# Fitting a nanobody to Immunity protein 50

How can a binder cover exposed hydrophobic side chains while satisfying the polar groups around them? This site on Immunity protein 50, from Paenibacillaceae, poses that problem: its strands and loops mix tryptophan, leucine and isoleucine with acids and amides.

Target: MNITIEDNQLVYIYLKNQEKYIYFTGTKSSVKCYFQLDDDNNWVGIRIAKEYSYGGAPLLPEVGQIDYINFEGTVQEDEHNILITFDTYSKVCRELEQDCNLDLIPEGIYGIEIILWLANVDWKKEKIQKYIIVDI

Starting nanobody: QVQLVETGGGLVQAGGSLRLSCAASGNIDGINVMGWFRQAPGKQRELVAAISYGGTTNYADSVKGRFTISRDNTKGSVYLQMNSLKPEDTAVYYCAAALSLGGGLYDEYWGRGTQVTVSS

In silico complex, binder last:
């Protein structure tokens, strides 16, 4: 898993290998998600709420495999949520509602985009440092 | 292109209220997030409030409980209701919009700003 953070304005989480894909099959905008924080306000996970059409068909694909060997967390998926934890040691103490955008490929979710204007919380990057490839 | 025009600024006494409006025009269909920023003389520009297309809001701590952001997605307009104004709220207020392009890319659009002056 790789994370880019730009000017405290944009976060992008890569779930699939960046060099493998040159285009998306779709993008889902305004997807409800939740920053999961520990008791020190470290960002330790993300929960994505699943959406269904009127006919009951899922609007989001399955998340698919995380391509990155450095990923030390977990992915859990059920009928209601996609839950991505960034490590196995942290406890979730609270959640903050956010909107995210999802970039989609046939294999699942390629990436998660968060515009930090909606995430103006005093969150800490200590638990995600190993995933950060850009912080400017 | 997206163009943003702020209205509703002015001079008000402390404890008073103002309502800022931002009209968006152009290709507005892709706007994901709109917000209000402010800059006082000699200070850095700061986020005041933001609202998503889906209605999720965020506020600076200094304005929580006093300011309310709202959005009309049909018009691409955003509003800031400012109550219980204080002299420290004196600034130029900017409307801003963010458009996601996918793949970790986005565009920002900014209005020219509107002056808010709160007298003691």
């Amino acid at each position: 898993m790789n994370i880019t953070i730009e000017d405290n304005q944009l976060v992008y989480i890569y779930l699939k290998n960046q060099e493998k894909y040159i285009y998306f099959t779709g993008t889902k905008s305004s997807v409800k998600c939740y920053f999961q924080l520990d008791d020190d306000n470290n960002w330790v996970g993300i929960r994505i709420a699943k959406e269904y059409s009127y006919g009951g068909a899922p609007l989001l694909p399955e998340v698919g495999q995380i391509d990155y060997i450095n990923f030390e967390g977990t992915v859990q998926e059920d009928e209601h949520n996609i839950l991505i934890t960034f490590d196995t040691y942290s406890k979730v103490c609270r959640e903050l509602e956010q909107d995210c955008n999802l970039d989609l490929i046939p294999e699942g979710i390629y990436g998660i985009e968060i515009i930090l204007w909606l995430a103006n919380v005093d969150w800490k990057k200590e638990k995600i440092q190993k995933y950060i490839i850009v912080d400017i | 292109q997206v163009q943003l025009v702020e209205t509703g600024g002015g001079l008000v006494q402390a404890g008073g209220s103002l309502r800022l409006s931002c009209a968006a025009s152009g290709n507005i269909d892709g706007i994901n997030v709109m917000g209000w920023f402010r800059q006082a003389p000699g200070k850095q520009r700061e986020l005041v409030a933001a609202i998503s297309y889906g209605g999720t809001t965020n506020y600076a701590d200094s304005v929580k409980g006093r300011f309310t952001i709202s959005r009309d997605n049909t018009k691409g307009s955003v509003y800031l209701q400012m109550n219980s104004l204080k002299p420290e709220d004196t600034a130029v207020y900017y409307c801003a919009a963010a458009l996601s392009l996918g793949g970790g890319l986005y565009d920002e659009y900014w209005g020219r700003g509107t002056q808010v002056t709160v007298s003691s």

All structures and outcomes here are computed from a predicted interface, and none has been confirmed by experiment. Each variant is compared with the parent sequence, the best design so far. Numbering is sequential along each chain rather than by antibody convention, and residues belong to the nanobody unless assigned to the target.

## Gly103 to Ala

Problem: What does a methyl group do at this CDR3 position?

Solution: Predicted affinity is essentially unchanged, and the parent sequence stays. Alanine keeps the backbone hydrogen bond to target Asp103 and adds contact with target Phe24, without evident benefit.

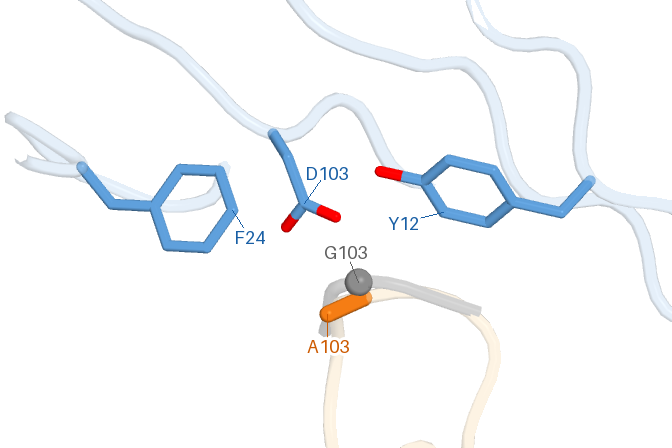
Gly103 to Ala beside target Tyr12, Phe24 and Asp103, with old side chains gray, new ones orange and target residues blue. Only one of the repeated predictions is pictured each time, with dashes for its possible hydrogen bonds; the text goes by what most predictions agree on, which may be fewer bonds.

## Tyr106 to Met

Problem: How does a flexible side chain compare with a ring in CDR3?

Solution: Predicted affinity rises, and Met106 is carried forward. Tyrosine hydrogen-bonds to target Gln9 and rests against target Leu10. Methionine gives up that bond but reaches both Leu10 and target Ile115, suggesting a better fit to these aliphatic neighbors.

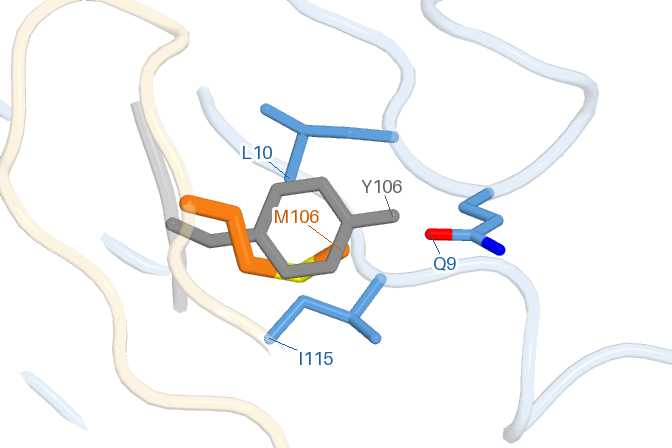
Tyr106 to Met with target Gln9, Leu10 and Ile115.

## Tyr59 to Asp, Ala96 to Arg

Problem: What follows from adding charges in CDR2 and CDR3?

Solution: The variant underperforms badly in silico and is dropped. Position 59 loses its backbone hydrogen bond to target Asn120. Arg96 bonds to target Gln9, but puts bulk and charge against target Trp117, where alanine sat. Either replacement could be responsible.

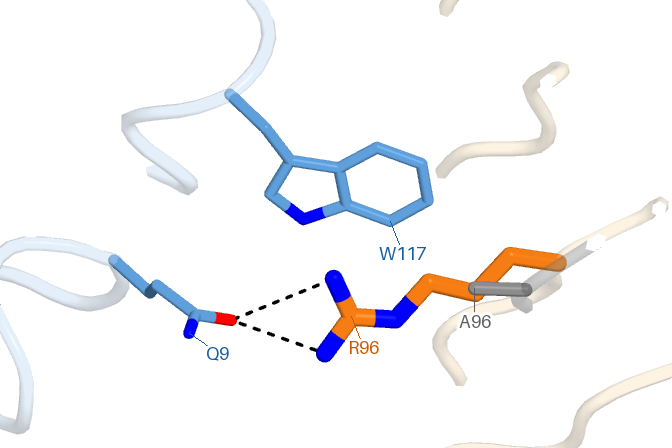
Ala96 to Arg with target Gln9 and Trp117.

## Asn32 to Ser, Asn58 to Lys, Met106 to Phe

Problem: How does one replacement in each CDR play out?

Solution: Predicted affinity falls, so the parent sequence stands. Ser32 only grazes target Ile115, and Phe106 loses contact with it. Lys58 lacks asparagine's hydrogen bonds to target Asn120 and the backbone of target Trp117 and Ala119. These costs cannot be separated.

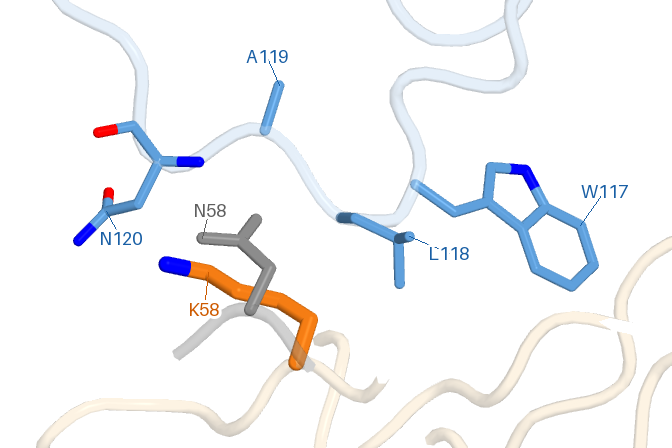
Asn58 to Lys with target Trp117, Leu118, Ala119 and Asn120.

## Ile51 to Asn, Gly54 to Arg

Problem: Does a more polar CDR2 matter?

Solution: The variant performs about equally in silico and is not kept. Position 51 only brushes target Leu118 either way. Arg54 gains contact with target Ser30, Lys32 and Asp99, but repulsion from Lys32 may offset this.

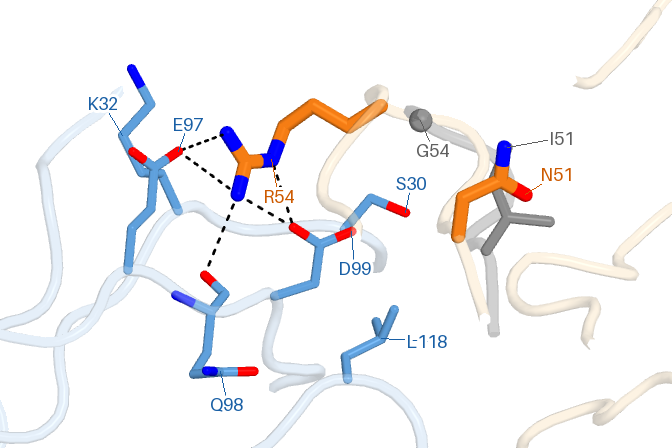
Gly54 to Arg and Ile51 to Asn near target Ser30, Lys32, Asp99 and Leu118.

## Thr56 to Val, Gly104 to Leu, Met106 to Gln

Problem: What happens when polarity is redistributed across CDR2 and CDR3?

Solution: Predicted affinity falls sharply, and the variant is discarded. The model cannot place it reliably, so explanations are tentative. Valine lacks the hydroxyl that bonds to target Lys32 and Asp99, leucine may crowd the loop, and glutamine may suit target Leu10 and Ile115 poorly.

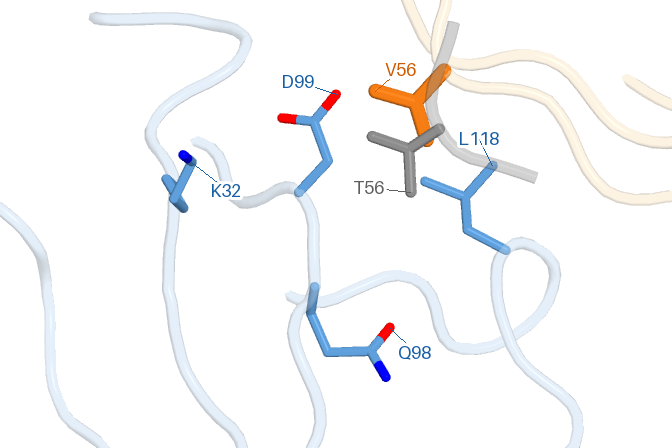
Thr56 to Val with target Lys32, Gln98, Asp99 and Leu118.

## Ser52 to Thr, Gly102 to Ala

Problem: What do extra methyl groups in CDR2 and CDR3 do?

Solution: They are predicted to diminish binding greatly and are not kept. Thr52 still meets target Leu118 but loses serine's hydrogen bond to target Asp99. Ala102 gains contact with target Phe24, though it may restrict the loop's backbone. Neither is tested alone.

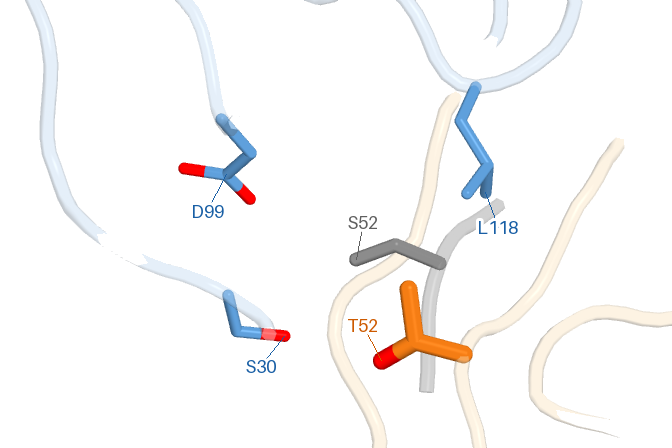
Ser52 to Thr with target Ser30, Asp99 and Leu118.

## Tyr53 to Arg, Glu108 to Asp

Problem: How do a CDR2 arginine and a shorter CDR3 acid fare?

Solution: The pair outperforms in silico, and both enter the parent sequence. Arg53 skims target Ser30, where tyrosine had no stable contact. Position 108 trades a hydrogen bond to target Gln9 for contact with target Trp117. Elsewhere, the Gly103 backbone gains a bond to target Tyr14. These modest shifts do not clearly explain the gain.

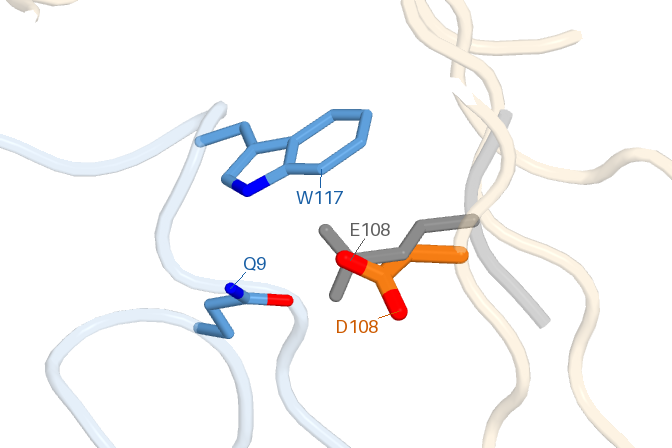
Glu108 to Asp with target Gln9 and Trp117.

## Met106 to Tyr, Asp107 to Lys

Problem: What comes of restoring tyrosine beside a charge reversal in CDR3?

Solution: Predicted affinity falls, and neither replacement is kept. Tyr106 touches target Glu6 and Leu10 but loses methionine's contacts with target Gln9 and Ile115, echoing the earlier comparison. Position 107 has no lasting target contact in either form, though its charge could matter.

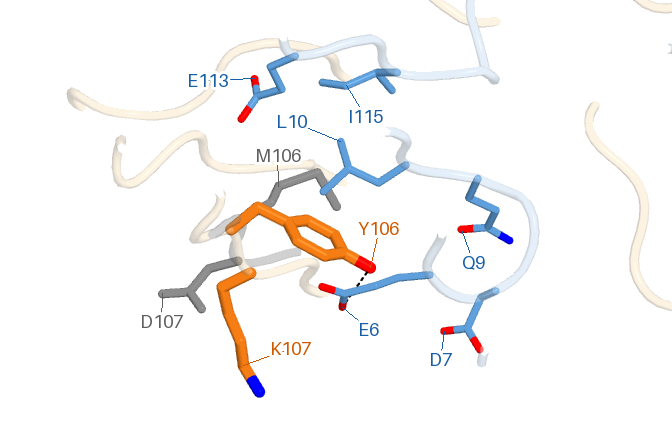
Met106 to Tyr and Asp107 to Lys near target Glu6, Leu10 and Ile115.

## Ala98 to Arg

Problem: What does a long, charged side chain do early in CDR3?

Solution: It is predicted to diminish binding severely, so alanine stays. Ala98 nestles against target Ile115 and Trp117. Arginine keeps these contacts and hydrogen-bonds to target Gln9, but its bulk and charge probably suit this nonpolar spot poorly.

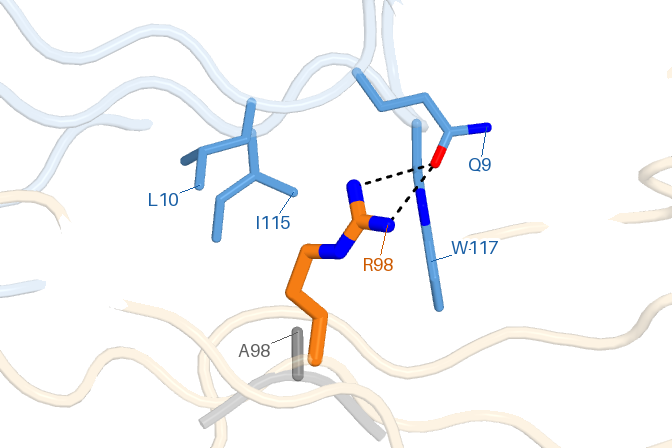
Ala98 to Arg with target Gln9, Leu10, Ile115 and Trp117.

## Ile51 to Leu, Ser100 to Tyr, Asp108 to Leu

Problem: How does this set of CDR2 and CDR3 replacements compare?

Solution: It is predicted to boost binding and becomes the parent sequence. Ser100 hydrogen-bonds to target Asn101 and Glu113. Tyrosine instead bonds to the backbone of target Asp99 and Ile115, lying across target Cys100, Asn101 and Glu113 through Ile115. Leu108 offers target Trp117 a nonpolar partner, while Leu51 remains peripheral. Thr56 switches its bond from target Asp99 to Glu97. This variant alone cannot apportion credit.

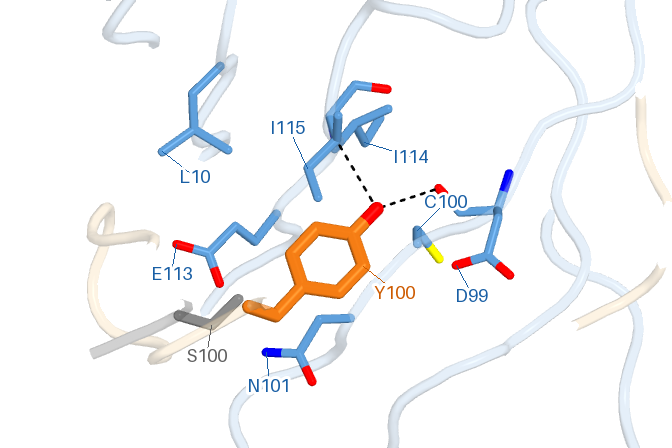
Ser100 to Tyr with target Asp99, Cys100, Asn101, Glu113, Ile114 and Ile115.

## Ala98 to Arg, with Tyr100 present

Problem: How does this arginine fare in the updated CDR3?

Solution: Predicted affinity falls steeply, and the parent sequence stays. No dependable binding arrangement emerges, consistent with arginine disrupting alanine's close fit against target Ile115 and Trp117.

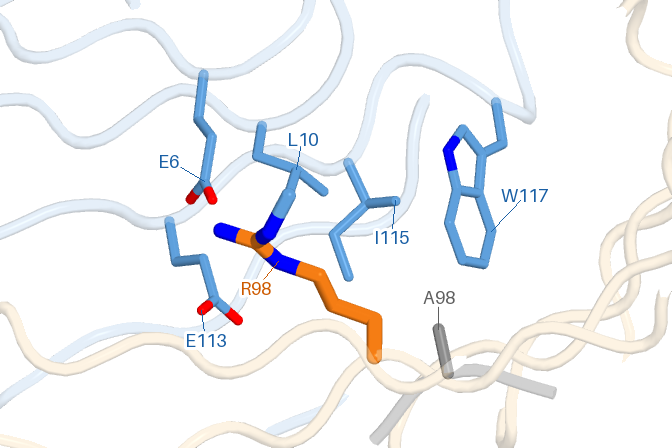
Ala98 to Arg near target Leu10, Glu113, Ile115 and Trp117.

## Asn58 to Tyr

Problem: What does swapping this CDR2 amide for a ring do?

Solution: The variant underperforms in silico, so asparagine stays. Tyrosine leans against target Trp117 and Leu118 but forfeits the hydrogen bonds to the Trp117 backbone and target Asn120. Lysine also lost them, suggesting that the amide's geometry matters.

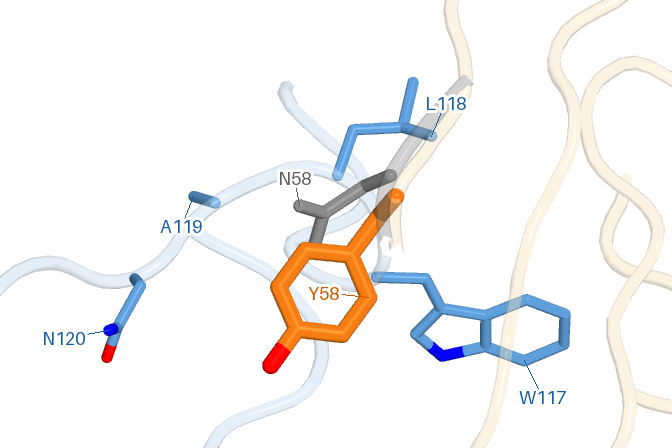
Asn58 to Tyr with target Trp117, Leu118, Ala119 and Asn120.

## Ala98 to Arg, Asp107 to Lys, Leu108 to Asp

Problem: How do these charged CDR3 replacements behave together?

Solution: Predicted affinity plunges, and all are dropped. The variant's placement is uncertain. Positions 98 and 108 both border target Trp117 in the parent sequence, whereas 107 makes no consistent contact. Arg98 is the likeliest cause, given its effect alone.

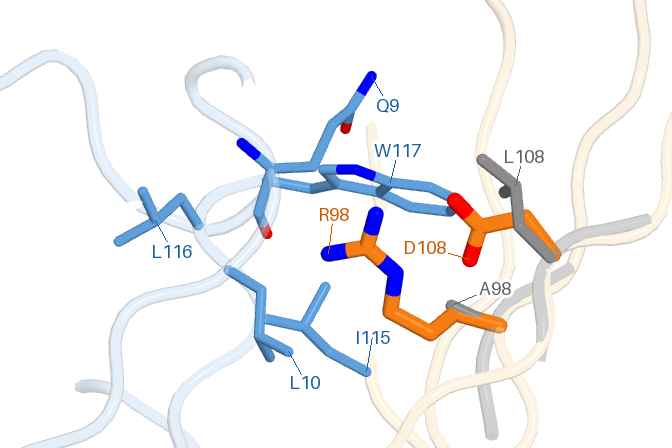
Ala98 to Arg and Leu108 to Asp, laid onto the parent sequence's pose, near target Gln9, Ile115 and Trp117.

## Tyr100 to Ser

Problem: What happens when only this CDR3 position reverts?

Solution: Predicted affinity falls, and Tyr100 stays. Serine bonds to target Glu113 but loses the ring's broad contact and its bonds to the target backbone. Gly102 and Gly104 also lose backbone bonds to Glu113. This isolates a contribution from tyrosine, which may also help position the loop.

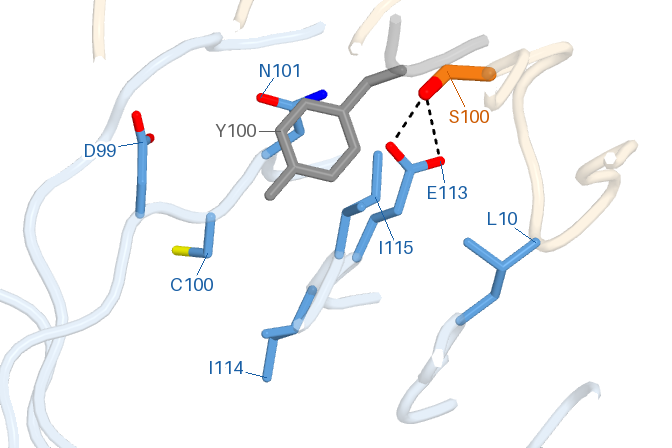
Tyr100 to Ser with target Asp99, Cys100, Asn101, Glu113, Ile114 and Ile115.

## What this target wants from a binder

The best design carries Leu51, Arg53, Tyr100, Met106 and Leu108. It far outperforms the starting nanobody in silico, with a confidently modelled interface.

Final nanobody: QVQLVETGGGLVQAGGSLRLSCAASGNIDGINVMGWFRQAPGKQRELVAALSRGGTTNYADSVKGRFTISRDNTKGSVYLQMNSLKPEDTAVYYCAAALYLGGGLMDLYWGRGTQVTVSS

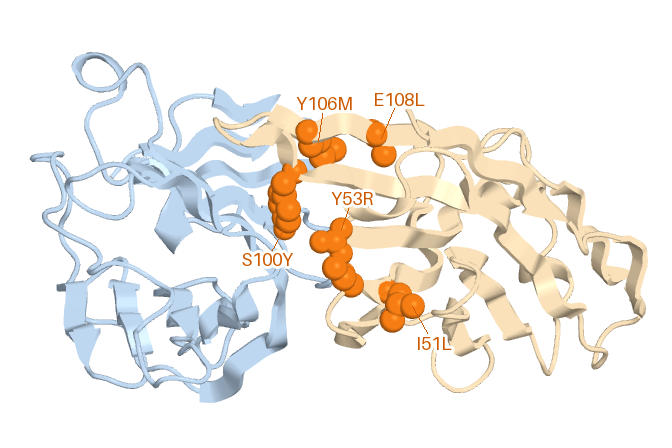
The final complex, with the target pale blue, the binder pale orange and side chains that differ from the start as orange spheres.

The predictions favor a nonpolar cradle for target Trp117, formed by Val33, Phe37, Leu47, Ala50, Ala96, Ala98 and Leu108. They favor tyrosine at 100, combining ring contact with hydrogen bonds to the target backbone, flexible methionine at 106 beside target Leu10, and asparagine at 58 to bond with target Trp117 and Asn120. Backbone groups from Gly102 through Leu105 engage target Glu113 and Asp103.

The predictions most clearly disfavor arginine at 98, tyrosine at 58 or 106, and shrinking Tyr100 to serine. Evidence from combined replacements, which is less certain, supports keeping Ser52, Thr56, Ala96, Gly102 and Gly104. A new hydrogen bond does not appear to repay crowding the target's hydrophobic patch with a charged side chain.